The antibody Fv examined here covers a mixed helix, loop and strand surface on a thiamine-binding protein domain-containing protein from Bacteroidota. Structures and the effects of each sequence change are inferred from predictions, not measured.

Target sequence: MEKQVTAEMSFFPVQTGDYKSEINKAIEIIRGFNLEYKIGLLSTTVRGDQTLIFKMVYKVFSSMDEQCKFVLSVKYSNLPL

Starting design: VH: QVQLVQSGAEVKKPGSSVKVSCKASGGTSNNFSPSWVRQAPGQGLEWMGWIIRVGGVTNYAQKFQGRVIITADESSNTAYMELNSLKSEDTAVYYCAKPILEVTPSGIVKPGRFLQIWGQGTMVTVSS VL: DIVLTQTPLSLPVSLGDQASISCRSSQSVLHSDGYNYLHWYLQKPGQSPKLLIYKASNRHSGVPDRFSGSGSGTDFTLKISRVEAEDLGVYFCSQSVNVYAQTFGAGTKLELK

Computed backbone of the complex, before any changes:
């Protein structure tokens, strides 16, 4: 049974002059998960099954850990938004 | 225009395994999440499972759990379906198929939940 | 698992006839997002299935308007207003309301009398 979760994600690369390239890499990982998403001005909102949402967040972190230093901020909600 | 091209027909003995490939060509997208569907001769369609390439996430229909392995190459648009412990009832055409994403006017990208693009099918015959 | 029951299993027609195919689900296919995840595919002889109707009533690109889908919840219908020779084949309904357990109906063969 699917359990719907919303994640609001902000990816902040640090210690790099090419921060837009690193943000785009993180966004491309999100695009690959076949989840509902919207790229906003300050954050990306992703909605879908709980298992996929947490796997997606893990993949963003683990993949970008090999690319740059960053702060990843995530808010999760189980509300029907 | 995206096309899915599958590997050629195979003849297998009971107890063996088969691995069918499915390659996307024409267009590219990091949203590569094909499903596998089979059809025994003269029968209906049977969903087997899917993979999300970027995360290596798979899901299998309960009937095939433990016998099917779906994989994908990270560096290419190619997915594979391996079916183990073959029996004569596994004789079928095996299809890969994938969705195309919907984007709403407000910019929300919706997950693909229906199959728009189908491969040509791969006949797998299991006989003694 | 959601069982999809198609009726009839065989539908003999003459060209120009109106045709109607039913798909009934054992559980609702209405998702919490408000959409019915019930789809229709046509498989012509010797070909792969092709999408006709998605989310109960939306025609896929290139599908003639003589095809229409309707229904909600558990009871769905595909109608063809005037059957043409290119419409012959097997029609399958499918549900994806639960992406972890997708299913197909057994099919309805549309064939000439």
């Amino acid at each position: 049974m699917e359990k719907q979760v919303t994640a609001e994600m902000s990816f902040f690369p640090v210690q790099t002059g090419d921060y837009k390239s690193e943000i785009n890499k993180a966004i491309e990982i999100i695009r690959g998960f076949n989840l509902e998403y919207k790229i906003g001005l300050l954050s990306t909102t992703v909605r879908g099954d709980q298992t996929l949402i947490f796997k997606m967040v893990y993949k963003v972190f683990s993949s970008m850990d090999e690319q740059c230093k960053f702060v990843l901020s995530v808010k999760y909600s189980n509300l029907p938004l | 225009q995206v096309q899915l091209v599958q590997s050629g027909a195979e003849v297998k003995k009971p107890g063996s395994s088969v691995k069918v490939s499915c390659k996307a060509s024409g267009g590219t997208s990091n949203n590569f999440s094909p499903s596998w569907v089979r059809q025994a001769p003269g029968q209906g369609l049977e969903w087997m499972g899917w993979i999300i390439r970027v995360g290596g996430v798979t899901n299998y229909a309960q009937k095939f759990q433990g016998r099917v392995i779906i994989t994908a190459d990270e560096s290419s648009n190619t997915a594979y379906m391996e079916l183990n412990s073959l029996k004569s009832e596994d004789t079928a055409v095996y299809y890969c198929a994938k969705p195309i994403l919907e984007v709403t006017p407000s910019g929300i990208v919706k997950p693909g939940r229906f199959l728009q693009i189908w491969g040509q099918g791969t006949m797998v015959t299991v006989s003694s | 698992d959601i069982v999809l029951t198609q009726t009839p299993l065989s539908l003999p027609v003459s060209l120009g006839d109106q045709a109607s195919i039913s798909c009934r689900s054992s559980q609702s296919v209405l998702h919490s997002d408000g959409y019915n995840y019930l789809h229709w595919y046509l498989q012509k002889p010797g070909q792969s299935p092709k999408l006709l109707i998605y989310k109960a009533s939306n025609r896929h690109s290139g599908v003639p308007d003589r095809f229409s889908g309707s229904g909600s919840g558990t009871d769905f219908t595909l109608k063809i207003s005037r059957v043409e020779a290119e419409d012959l084949g097997v029609y399958f309904c499918s549900q994806s309301v639960n992406v972890y357990a997708q299913t197909f109906g057994a099919g309805t063969k549309l064939e000439l009398k």

Numbering is sequential along each chain. Heavy-chain CDR-H1 and CDR-H2 meet the target's Glu28–Phe33 segment, Leu52 and Lys55. CDR-H3 follows target Asn34–Lys38, pairing backbone to backbone with Tyr37, and also reaches Glu2. Light-chain CDR-L3 contacts target Glu2 and Asp49. Each design is built on and compared with the reference, the best design so far, initially the starting Fv.

## Design 1

Heavy-chain N30G/K110L is predicted to be strongly deleterious. In the reference, Asn30 hydrogen-bonds to target Glu28 and Lys110 forms a salt bridge with target Glu36. Neither replacement can offer those polar interactions, but the variant cannot be placed reliably on the target, so the cause is uncertain.

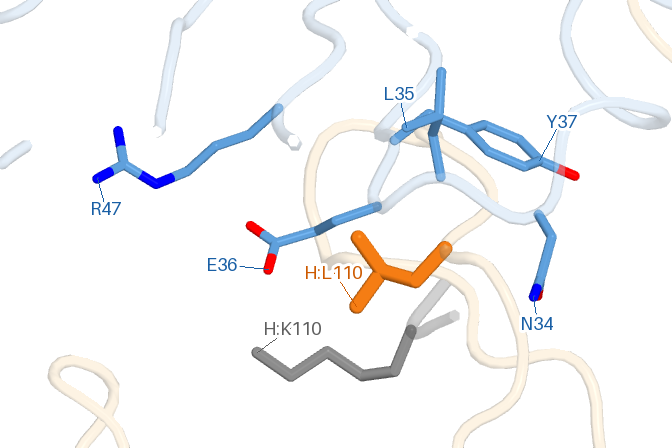
Heavy-chain K110L is overlaid on the reference pose near target Glu36, with the old side chain gray, the new one orange and target residues blue. Throughout, dashed lines are the polar contacts of just the one model drawn; the text goes by what most predictions agree on, which may be fewer bonds.

## Design 2

Heavy-chain N31H/I108T/P111S/G112H comes out behind in the prediction. His31 gains a hydrogen bond to target Glu28 and packs against Arg31 and Gly32, while light-chain His31 bonds to target Gln4. CDR-H3, however, loosens: Thr108 loses target Lys38, Ser111 gives up the proline's packing along Asn34–Glu36, and His112 loses the backbone bond to Asn34. The heavy-chain Lys110 salt bridge also disappears. These losses plausibly outweigh the gains.

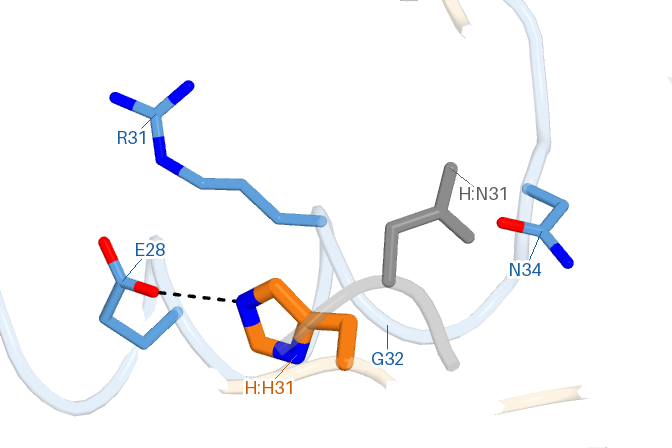
Heavy-chain N31H is shown with target Glu28, Arg31, Gly32 and Asn34.

## Design 3

Heavy-chain N31Q with light-chain V97K is predicted to bind much worse. The longer Gln31 reaches target Glu28 with a hydrogen bond, whereas Lys97 loses the valine's marginal contact with target Glu2. Heavy-chain Trp50 gains target Asn34, but Val54 leaves target Gly32 and Phe33, and Arg113 loses its salt bridge to Glu2. The cost may lie in these indirect losses.

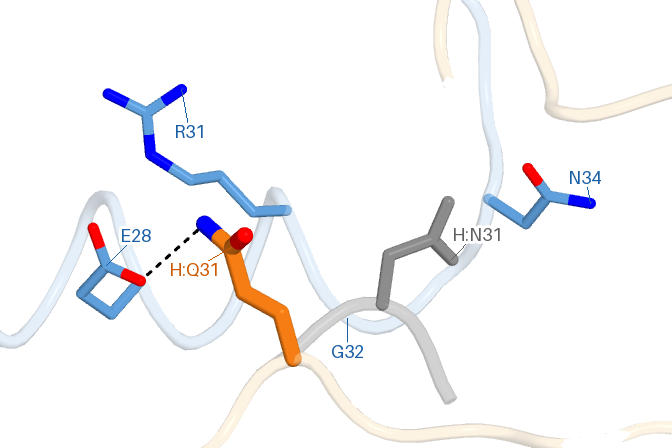
Heavy-chain N31Q is shown with target Glu28, Arg31, Gly32 and Asn34.

## Design 4

Heavy-chain I52V/G112S is predicted to be highly damaging. The smaller Val52 keeps target Phe33 and Leu52 and adds Asn34, which heavy-chain Ser33 also meets. Ser112 loses the glycine's backbone bond to Asn34. Heavy-chain Val54, Lys110 and Pro111 respectively lose packing on target Ile29, the Glu36 salt bridge and packing on Leu35, suggesting a shift across both loops.

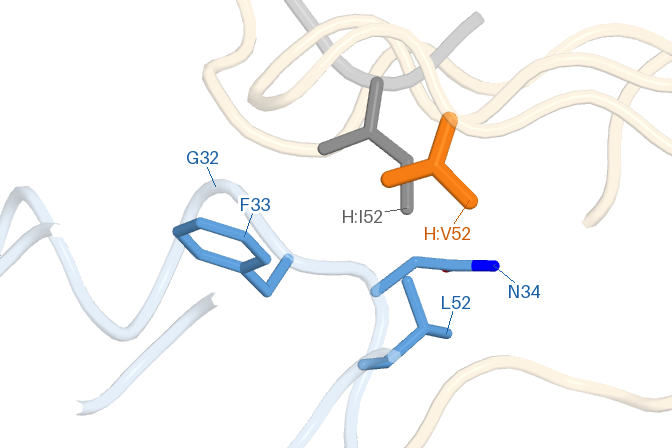
Heavy-chain I52V is shown with target Gly32, Phe33, Asn34 and Leu52.

## Design 5

Heavy-chain N30K/G112L with light-chain H31F/Y37Q is predicted to be neutral. The heavy-chain mutations remove hydrogen bonds to target Glu28 and Asn34, while light-chain Phe31 only grazes target Gln4 and Gln37 makes no stable contact. The heavy-chain Lys110 salt bridge and the light-chain Tyr100 bond to target Asp49 also go. New heavy-chain packing, Trp50 on target Asn34 and Val54 on Lys59 instead of Ile29, may compensate. None of the lost bonds appears indispensable, and the starting Fv remains the reference.

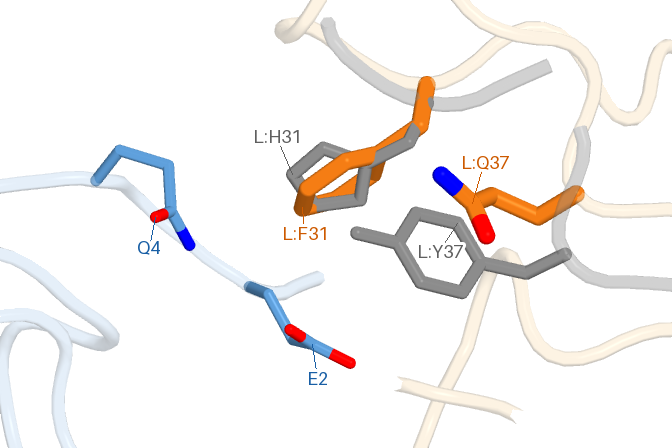
Light-chain H31F/Y37Q is shown with target Glu2 and Gln4.

## Design 6

Heavy-chain I108W/V109I falls far behind in the prediction. Trp108 extends the isoleucine's packing on target Glu36 and Lys38 to Tyr37, Thr45 and Arg47, and Ile109 preserves the backbone pairing with Tyr37. Yet heavy-chain Lys110 loses its salt bridge, Pro111 leaves target Glu36, and Val54 moves from target Ile29 to Lys59. The added bulk may unseat CDR-H3 from the strand.

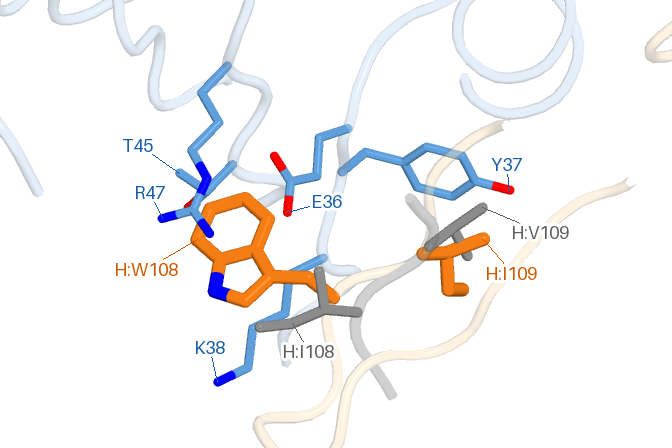
Heavy-chain I108W/V109I is shown with target Glu36, Tyr37, Lys38, Thr45 and Arg47.

## Design 7

Heavy-chain S33N/I108T is predicted to be beneficial and becomes the reference. Ser33 only brushes target Asn34, whereas the longer Asn33 hydrogen-bonds to the backbone of target Gly32 at the end of the helix. Thr108 keeps target Glu36 but loses Lys38. The new bond is a plausible source of the gain, although a polar threonine may also suit this charged strand.

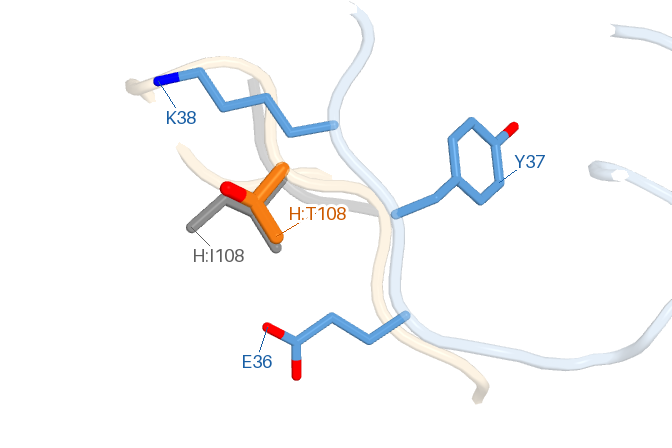
Heavy-chain I108T is shown with target Glu36, Tyr37 and Lys38.

## Design 8

Heavy-chain N33Y/V57F is predicted to be strongly deleterious. Tyr33 packs against target Gly32 and Asn34 but forfeits the bond to the Gly32 backbone. Phe57 contacts target Lys55, as valine does. Light-chain Val99 also loses its backbone bond and packing with target Glu2, so the two aromatic rings may displace the Fv without adding useful contact.

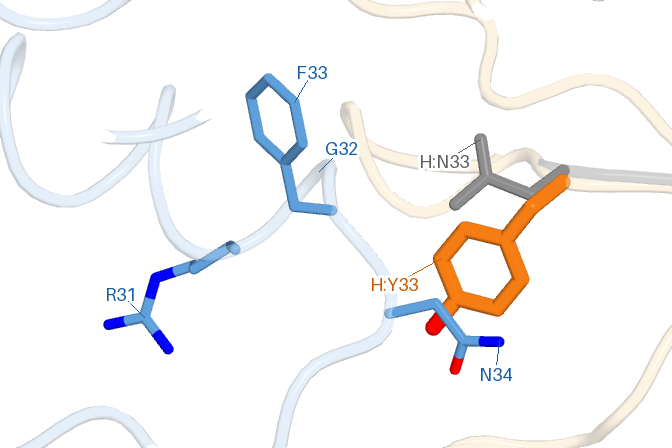
Heavy-chain N33Y is shown with target Arg31, Gly32, Phe33 and Asn34.

## Design 9

With heavy-chain N33R/R113K, the Fv is predicted to bind worse. Arg33 rests against target Asn34 without bonding to Gly32. Lys113 keeps the positive charge but not the salt bridge to target Glu2, perhaps for lack of reach, and light-chain Val99 loses its backbone bond to that glutamate. Weakening at either site could account for the result.

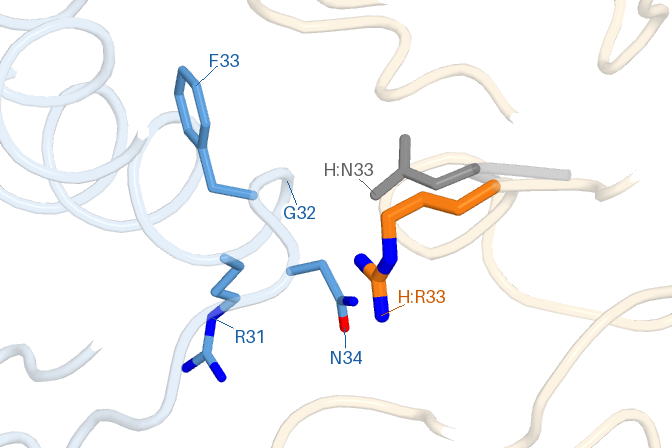
Heavy-chain N33R is shown with target Arg31, Gly32, Phe33 and Asn34.

## Design 10

Heavy-chain P99I with light-chain N58T/V99I/A101S comes out ahead in the prediction, and all four mutations are carried forward. Heavy-chain Ile99 packs against target Asn34, where proline has no stable contact, and heavy-chain Asn33 now packs against and bonds to Asn34 too. Light-chain Ile99 retains the valine's contacts with target Glu2, while Thr58 and Ser101 stay off the target. A closer fit around Asn34 may explain the gain.

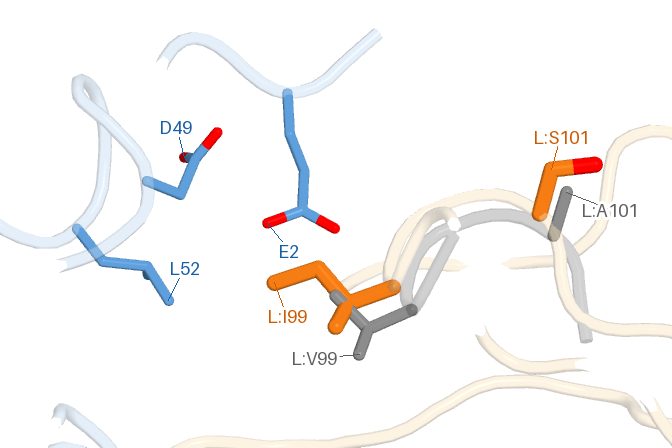
Light-chain V99I/A101S is shown with target Glu2, Asp49 and Leu52.

## Design 11

Heavy-chain I52L with light-chain V97P is predicted to be very damaging. The heavy-chain leucine keeps target Phe33 but loses Asn34, and Pro97 loses a marginal contact with target Glu2. Light-chain Ile99 gives up its backbone bond to Glu2, light-chain His31 leaves target Gln4, and heavy-chain Pro111 leaves Leu35, despite new packing elsewhere on target Asn34, Leu52 and Lys59. Proline may distort CDR-L3, or leucine's different branching may fit poorly.

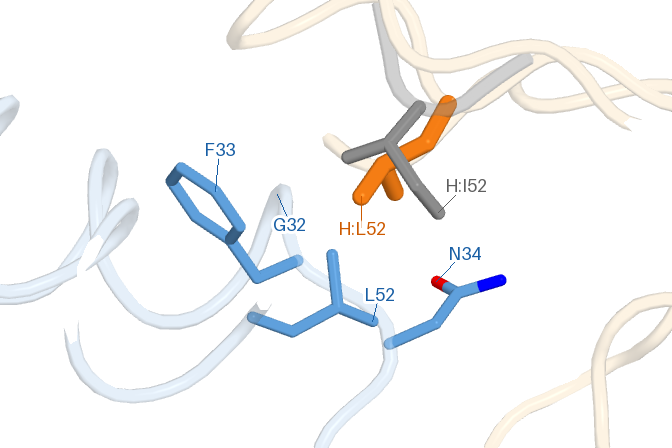
Heavy-chain I52L is shown with target Gly32, Phe33, Asn34 and Leu52.

## Design 12

Heavy-chain L101K/Q116A is predicted to be advantageous and gives the new reference. Leu101 only skims target Arg31 and Asn34, whereas Lys101 hydrogen-bonds to the Arg31 backbone. A lysine amine is well suited to the free carbonyls at a helix end. Position 116 has no stable contact before or after, so lysine is the likelier contributor, though it is not tested alone.

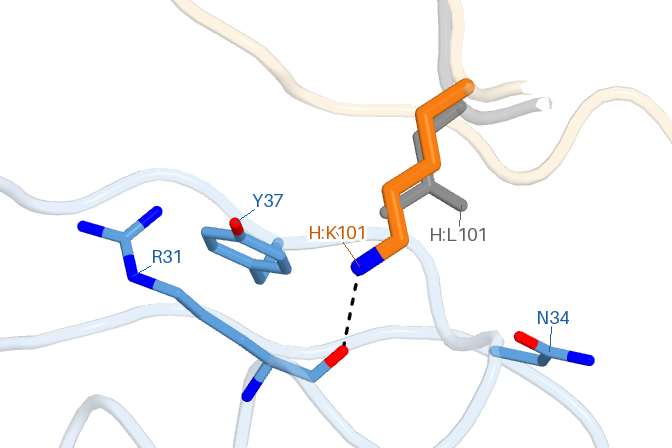
Heavy-chain L101K is shown with target Arg31, Asn34 and Tyr37.

## Design 13

Heavy-chain N31H/I99P/P111S with light-chain Q102R is predicted to be deleterious. His31 bonds to both the side chain and backbone of target Glu28 and packs against Arg31 and Gly32. Pro99 loses a light contact with target Asn34, and Ser111 keeps Asn34 but not Leu35 or Glu36. Light-chain Arg102 makes no stable contact, while light-chain Ile99 gains target Asp49. As in design 2, better helix contact seems not to offset a looser CDR-H3.

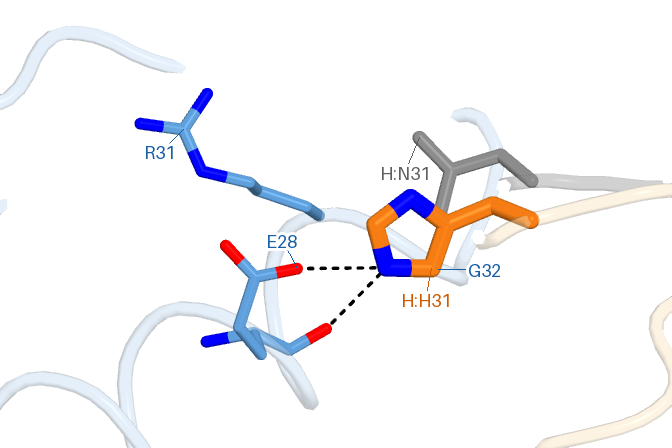
Heavy-chain N31H is shown with target Glu28, Arg31 and Gly32.

## Design 14

Heavy-chain I99Q/S106P with light-chain I99K/Y100F is predicted to bind worse. Gln99 gains a hydrogen bond to target Asn34, but Pro106 loses the backbone bond to target Lys38. Light-chain Lys99 keeps target Glu2 and adds Asp49. Phe100, lacking the hydroxyl, loses the bond to Asp49 and moves from Glu2 and Asp49 to Asn34. New bonds elsewhere, to target Glu28 and Glu2, apparently fail to make up for these losses.

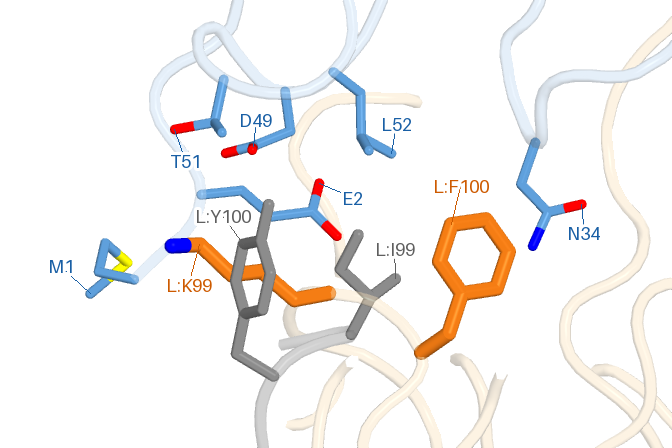
Light-chain I99K/Y100F is shown with target Met1, Glu2, Asn34, Asp49, Thr51 and Leu52.

## Design 15

Heavy-chain G55L with light-chain N98M comes out far behind in the prediction. Both enlarge marginal contacts: Leu55 packs against target Phe33, Lys55 and Lys59, and Met98 against target Met1. Light-chain Tyr100 loses its packing on target Glu2, which hardly explains so large a drop. The loops may depend on backbone conformations that glycine and asparagine adopt readily.

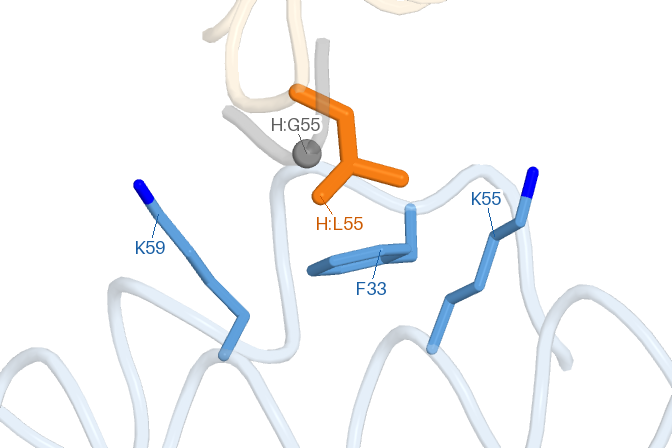
Heavy-chain G55L is shown with target Phe33, Lys55 and Lys59.

## Design 16

Heavy-chain V57I with light-chain H31Y is predicted to be tolerated, with no clear change. Ile57 extends the valine's contact with target Lys55 to Phe33 and Leu52, and Tyr31 adds a hydrogen bond to the histidine's packing on target Gln4. The contacts do not explain the lack of gain, and the reference stands.

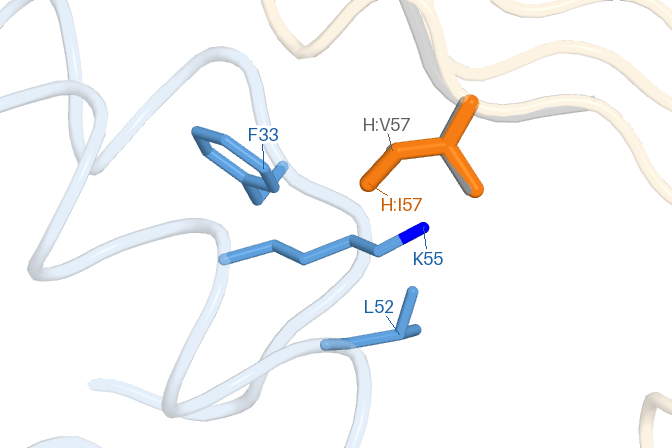
Heavy-chain V57I is shown with target Phe33, Leu52 and Lys55.

## Final design and interface preferences

Design 12 is the best overall and is predicted to bind much better than the starting Fv, with a confidently modelled interface. It carries heavy-chain S33N/P99I/L101K/I108T/Q116A and light-chain N58T/V99I/A101S.

Final design: VH: QVQLVQSGAEVKKPGSSVKVSCKASGGTSNNFNPSWVRQAPGQGLEWMGWIIRVGGVTNYAQKFQGRVIITADESSNTAYMELNSLKSEDTAVYYCAKIIKEVTPSGTVKPGRFLAIWGQGTMVTVSS VL: DIVLTQTPLSLPVSLGDQASISCRSSQSVLHSDGYNYLHWYLQKPGQSPKLLIYKASTRHSGVPDRFSGSGSGTDFTLKISRVEAEDLGVYFCSQSVNIYSQTFGAGTKLELK

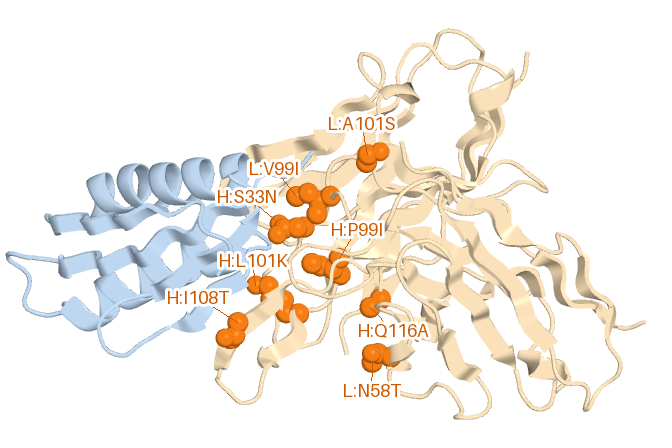
The final complex is shown with the target pale blue, the binder pale orange and the side chains that differ from the start as orange spheres.

The predictions favor hydrogen-bond donors at the end of the target's helix: heavy-chain Asn33 for Gly32 and Asn34, and Lys101 for Arg31. Target Phe33, Leu52 and Lys55 suit compact, branched hydrophobic side chains at heavy-chain 52, 54 and 57. Along target Asn34–Lys38, the preferred CDR-H3 keeps the backbone bonds of Ser106 and Val109, a modest side chain at 108, and Pro111. Heavy-chain Arg113 and light-chain Ile99 hold target Glu2, while the light-chain Tyr100 hydroxyl meets target Asp49.

The predictions disfavor designs with bulky residues at heavy-chain 33, 55 or 108, or with heavy-chain Ile52, Pro111 or light-chain Val97 replaced, although each of these changes is tested only alongside others. Extra bonds to target Glu28, or broader packing in general, bring no predicted benefit when contacts along the strand or at Glu2 are lost.